Biochemist: A tyrosine sits on a helix of our target, a Sel1 repeat family protein from an unclassified Idiomarina, amid a patch of nonpolar side chains. The binder is a nanobody, and both chains are numbered sequentially.

Target: MSRNDINQWQTDLLARVDSLIATLQQQPALTVESVDDKRPDQRPSVAKRAKYHYVKAAECYQDTPFRAAKHFRRAAMLGHSKSMRFLGQMYQTGEHLPQSDFHAFAWILLASKAGDSQASDMLDALKQRLTTVLIIAAARLAAERFEQMCDID

Starting nanobody: QVQLVESGGGLVQAGGSLRLSCAASGRTSGIFLMAWFRQAPGKEREFVAAVIGDDSTRYADSVKGRFTISRDNAKNTVFLQMNSLKPEDTAVYYCAAGTIGSRVERKESLDYWGQGTQVTVSS

Structural biologist: That tyrosine is the target's Tyr61. Every structure and outcome here is a computer prediction, not a measurement. Each candidate is compared with the reference, the best design so far.

Biochemist: What do the nanobody edits Phe32Lys in CDR1 and Ile100Leu in CDR3 do together?

Structural biologist: They are predicted to destabilize the complex greatly. In the reference, both positions lie against the target's Tyr61, Phe72 and Phe86; the candidate has no reliable pose. Burying lysine's charge there is probably costly, though the edits' effects can't be separated.

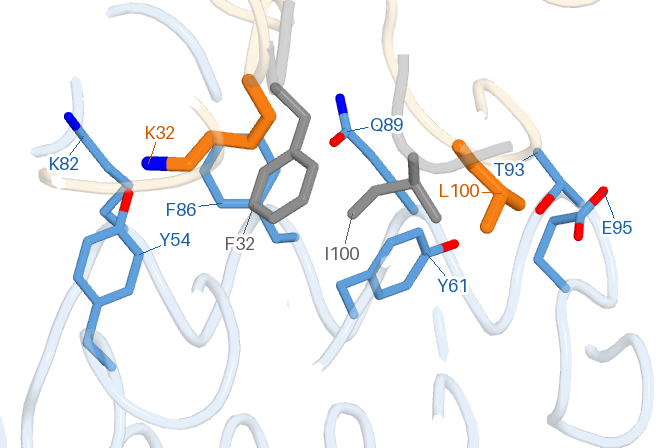
Phe32Lys and Ile100Leu are overlaid on the earlier pose near target Tyr61 and Phe86, with old side chains gray, new ones orange and target residues blue. Dashes in these pictures mark polar contacts in a single prediction; the text counts only contacts that most of the models share.

Biochemist: And Gly30Gln, in CDR1?

Structural biologist: Predicted stability is about the same. Glycine and glutamine both merely graze the target's Gln89.

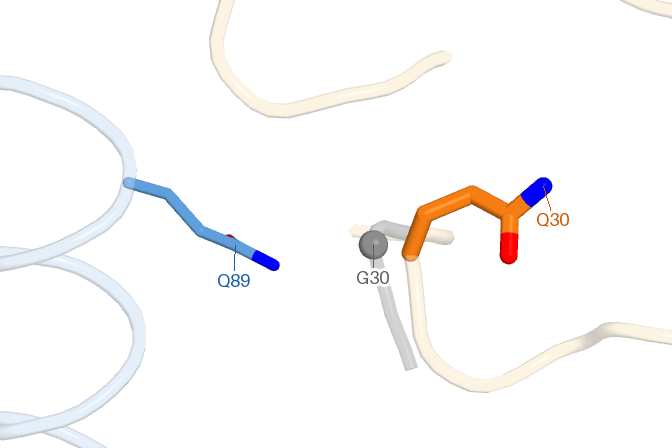
Gly30Gln is shown with target Gln89.

Biochemist: How does Ile52His fare in CDR2?

Structural biologist: It is predicted to destabilize the complex sharply. Isoleucine rests on the target's Ala58 and Gln62, and with histidine the placement becomes uncertain. A flat, polar ring may fit that spot poorly.

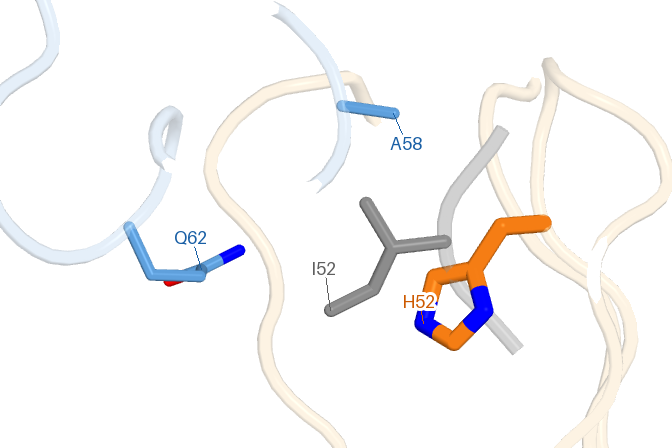
Ile52His is shown with target Ala58 and Gln62.

Biochemist: What about Ser29Tyr in CDR1 with Arg58His in CDR2?

Structural biologist: The pair is predicted to destabilize the complex. Ser29's backbone hydrogen-bonds to the target's Arg85, Gln89 and Gln118, while Arg58 forms a salt bridge with its Asp63. No dependable pose emerges, so tyrosine's bulk, the lost charge or both could be responsible.

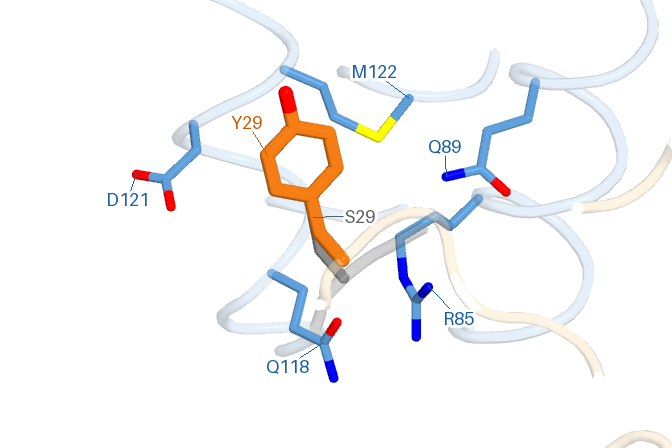
Ser29Tyr is shown with target Arg85, Gln89 and Gln118.

Biochemist: Phe32Val with Ser102Thr, in CDR3?

Structural biologist: A large destabilization is predicted, with no trustworthy pose. Valine probably can't fill the ring's space in the aromatic patch, but threonine might also disturb Ser102's backbone bond to the target's Gln62.

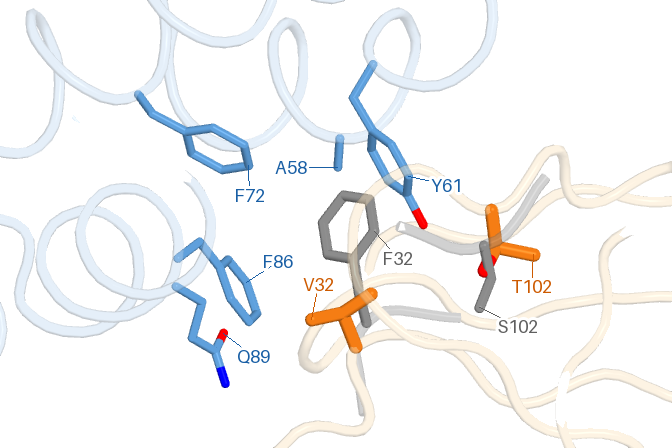
Phe32Val and Ser102Thr are shown with target Tyr61, Phe72 and Phe86.

Biochemist: What happens with Ile52Phe?

Structural biologist: It is predicted to destabilize the complex severely, leaving the pose unresolved. Phenylalanine is nonpolar yet fares like histidine, suggesting that the space beside the target's Ala58 suits a branched chain better than a ring.

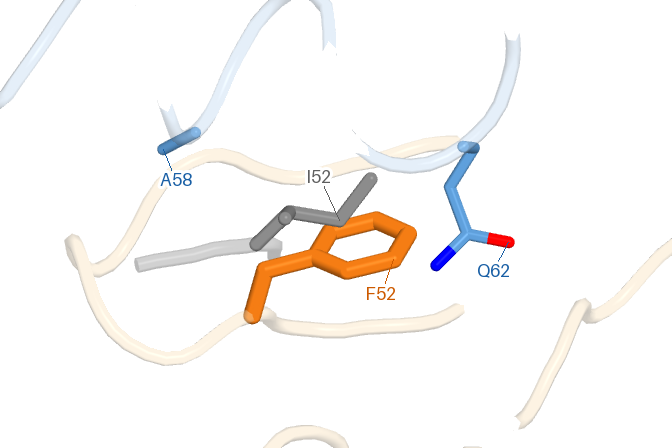
Ile52Phe is shown with target Ala58 and Gln62.

Biochemist: And Phe32Gln alone?

Structural biologist: The complex is predicted to be far less stable, again without a credible pose. This isolates position 32: a flexible amide apparently can't replace a ring nestled against the target's Ala58, Tyr61, Phe72 and Phe86.

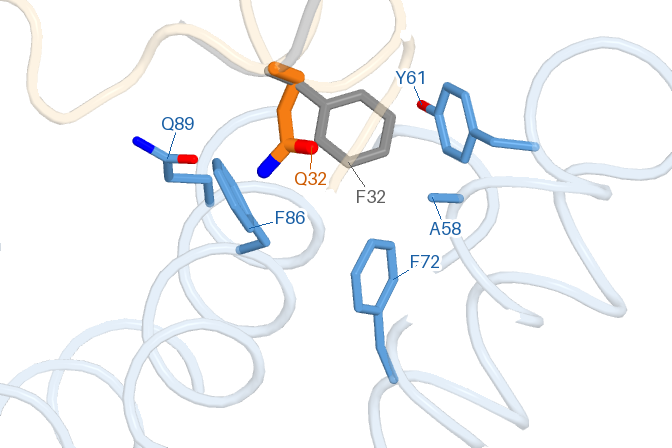
Phe32Gln is overlaid on the earlier pose with target Ala58, Tyr61, Phe72 and Phe86.

Biochemist: What does Asp55Glu do in CDR2?

Structural biologist: It is predicted to stabilize the complex, and this candidate becomes the reference. Aspartate only brushes the target's Val55. Glutamate, one carbon longer, packs against it and forms a salt bridge with the target's Lys51, so reach seems to matter.

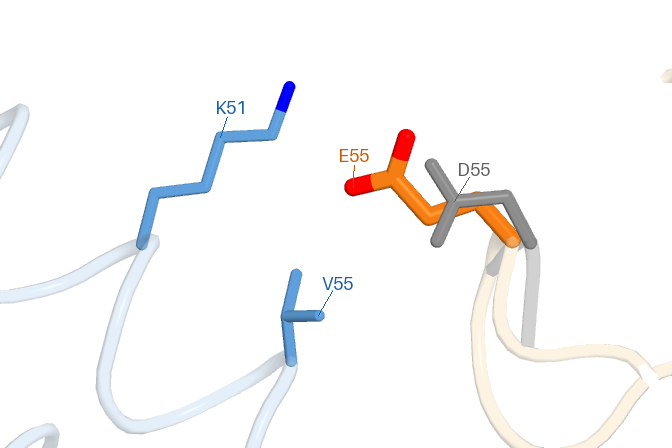
Asp55Glu is shown with target Lys51 and Val55.

Biochemist: How about Gly30Gln on this reference?

Structural biologist: The prediction hardly moves, so Gly30 stays. Glutamine still just skims the target's Gln89, and new packing of the nanobody's Val104 on target Gln62 brings no evident benefit.

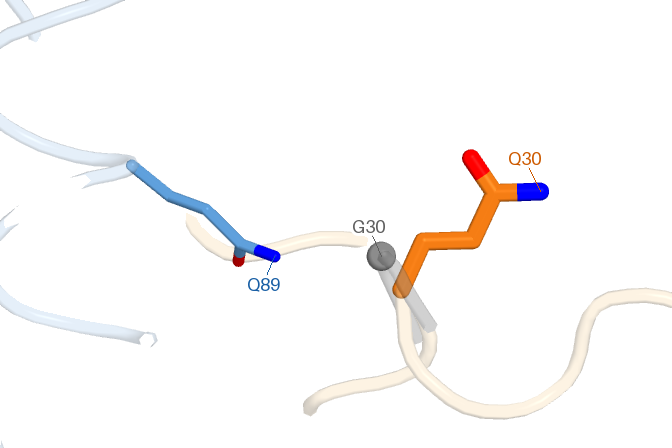
Gly30Gln is shown beside target Gln89.

Biochemist: Arg58Tyr?

Structural biologist: That edit is predicted to destabilize the complex. Tyrosine packs on the target's Glu59 and hydrogen-bonds to its backbone, but gives up arginine's contacts with Gln62 and Asp63. The nanobody's Ser56 also loses Glu59. A positive charge probably suits this acidic stretch better.

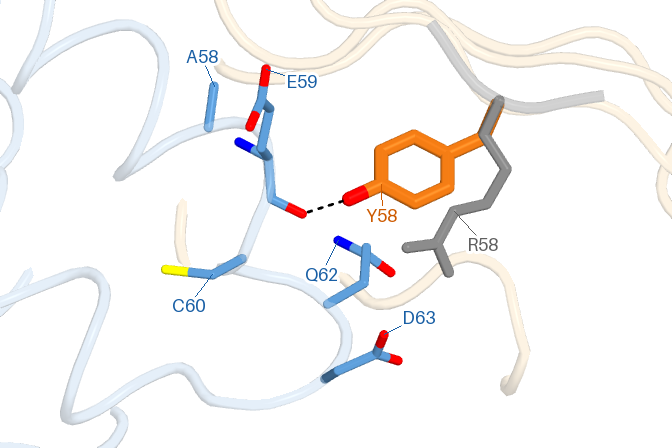
Arg58Tyr is shown with target Glu59, Gln62 and Asp63.

Biochemist: What about Glu55Ile?

Structural biologist: Predicted stability is essentially unchanged, and Glu55 remains. Isoleucine drops the salt bridge but packs on the target's Tyr54 and Val55, while the nanobody's Gly53 gains a backbone bond to Tyr54 and neighboring packing thins. The charge looks dispensable, with contact on Val55 common to both side chains.

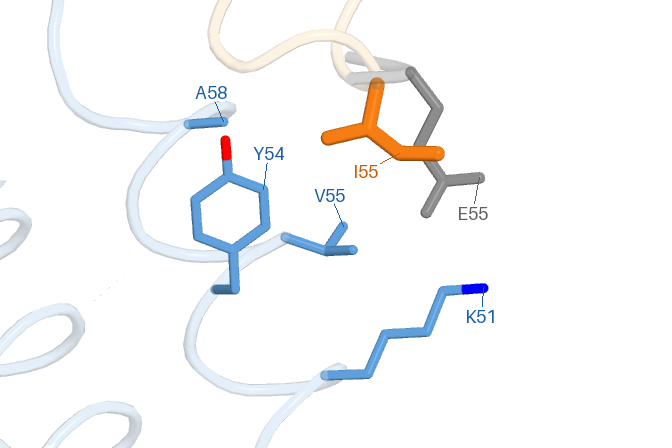
Glu55Ile is shown with target Lys51, Tyr54 and Val55.

Biochemist: And Ser102Tyr?

Structural biologist: Destabilization is predicted. The backbone bond to the target's Gln62 survives, but the ring finds no partner. The nanobody's backbone bond to target Tyr61 moves from Ile100 to Gly101, and Ser29 loses its bond to target Gln89. The bulk may shift the loops, though that is unclear.

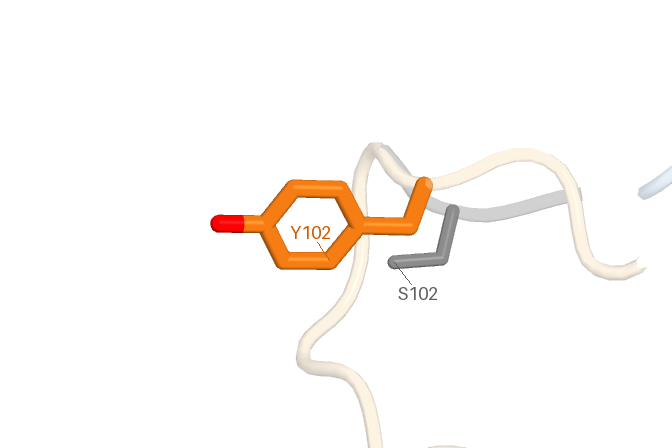
Ser102Tyr is shown with no target residue close enough to draw.

Biochemist: What do Ser56Trp in CDR2 and Ile100Thr do together?

Structural biologist: They are predicted to stabilize the complex, and both enter the reference. Tryptophan lies on the target's Ala58 and Glu59, as serine does. Threonine keeps most of isoleucine's packing and adds side-chain and backbone hydrogen bonds to the target's Gln89. In CDR1, Arg27 gains a salt bridge to target Asp121, and Gly30 takes over Ser29's bond to Gln89. This comparison can't credit either edit alone.

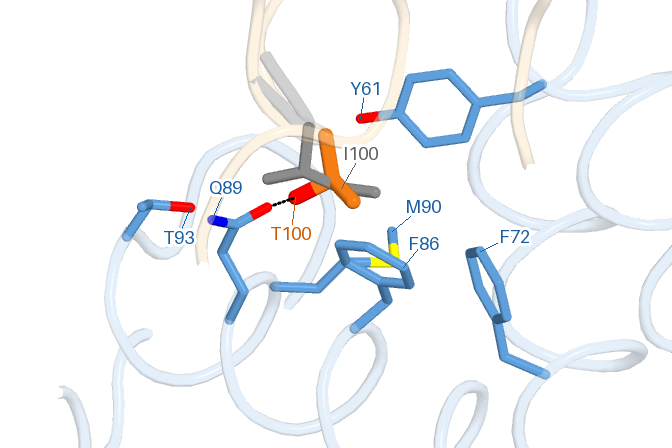
Ile100Thr is shown with target Tyr61, Phe86, Gln89 and Met90.

Biochemist: How does Ser109Asp fare, in CDR3?

Structural biologist: The complex is predicted to gain stability, so Asp109 is carried forward. Neither side chain touches the target consistently. Elsewhere, the nanobody's Leu33, Thr100 and Glu105 gain contacts with target Tyr61, Phe72 and Gln62 respectively, while a few others lapse. The effect may come through loop shape, but the contacts don't establish a cause.

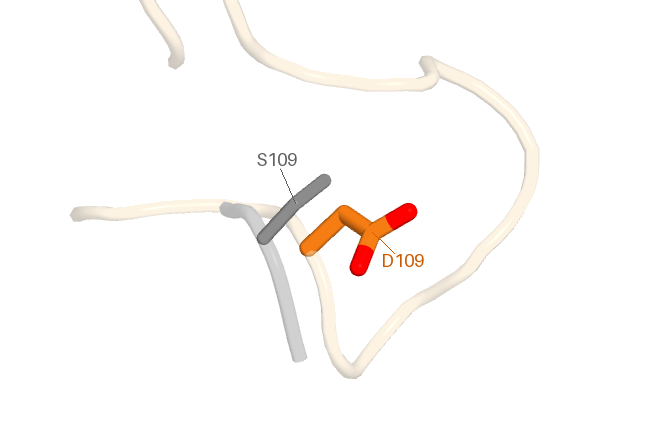
Ser109Asp is shown with no target residue near enough to draw.

Biochemist: And Thr100Ile, restoring the starting residue?

Structural biologist: It is predicted to destabilize the complex greatly. Isoleucine still packs on the target's aromatic patch and Met90, but the hydrogen bonds to Gln89 vanish, including the one from the nanobody's Gly30. This isolates threonine's value in this reference, probably because it offers both a methyl for packing and a hydroxyl for bonding.

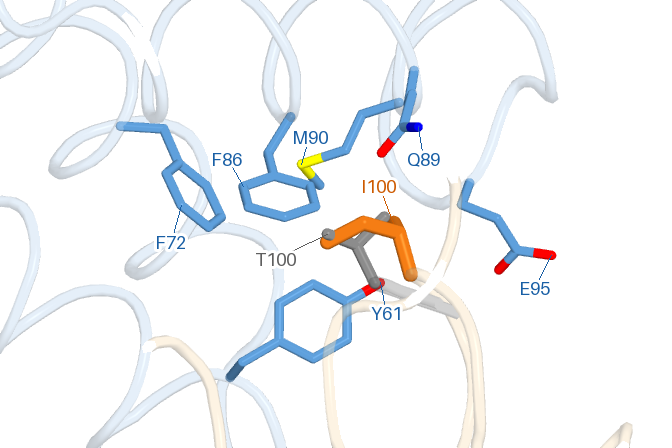
Thr100Ile is shown with target Phe72, Phe86, Gln89 and Met90.

Biochemist: What about Thr28Tyr in CDR1 with Gly53Asn in CDR2?

Structural biologist: The predicted complex is much less stable. Thr28 lightly touches the target's Gln118, and Gly53 its Tyr54 and Ala58. Larger side chains might crowd either spot, but without a reliable pose the cause stays open.

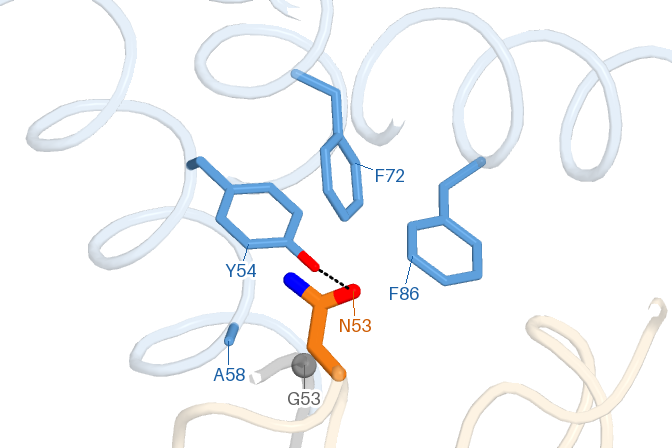
Gly53Asn is shown with target Tyr54 and Ala58.

Biochemist: Which design comes out best?

Structural biologist: The one carrying Asp55Glu, Ser56Trp, Ile100Thr and Ser109Asp. It is predicted to form a far more stable complex than the starting nanobody, and its interface is modelled with confidence.

Final nanobody: QVQLVESGGGLVQAGGSLRLSCAASGRTSGIFLMAWFRQAPGKEREFVAAVIGDEWTRYADSVKGRFTISRDNAKNTVFLQMNSLKPEDTAVYYCAAGTTGSRVERKEDLDYWGQGTQVTVSS

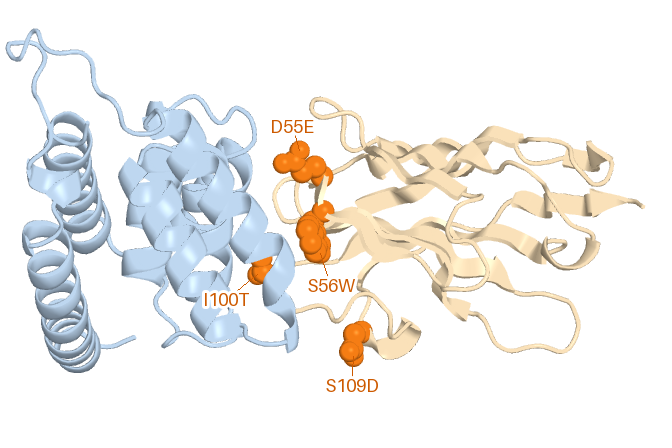
The whole final complex is shown, with the target pale blue, the nanobody pale orange and the side chains that differ from the start as orange spheres.

Biochemist: So what does this target want from a binder?

Structural biologist: The predictions favor an aromatic ring at nanobody position 32, against the target's Tyr61, Phe72 and Phe86, and a branched aliphatic chain at 52, beside its Ala58. At 100 they favor threonine, which packs on the nonpolar patch while bonding to target Gln89. Position 55 suits glutamate or isoleucine, either of which reaches target Val55.

Around that core, they favor keeping Arg58, although its salt bridge doesn't persist in the final model, and a small residue at 102, where CDR3's backbone meets target Tyr61 and Gln62. Asp109 appears to help indirectly, while Trp56 is never assessed alone. They disfavor polar or small replacements at 32, rings at 52, tyrosine at 58 or 102, and enlarging 28 and 53 together.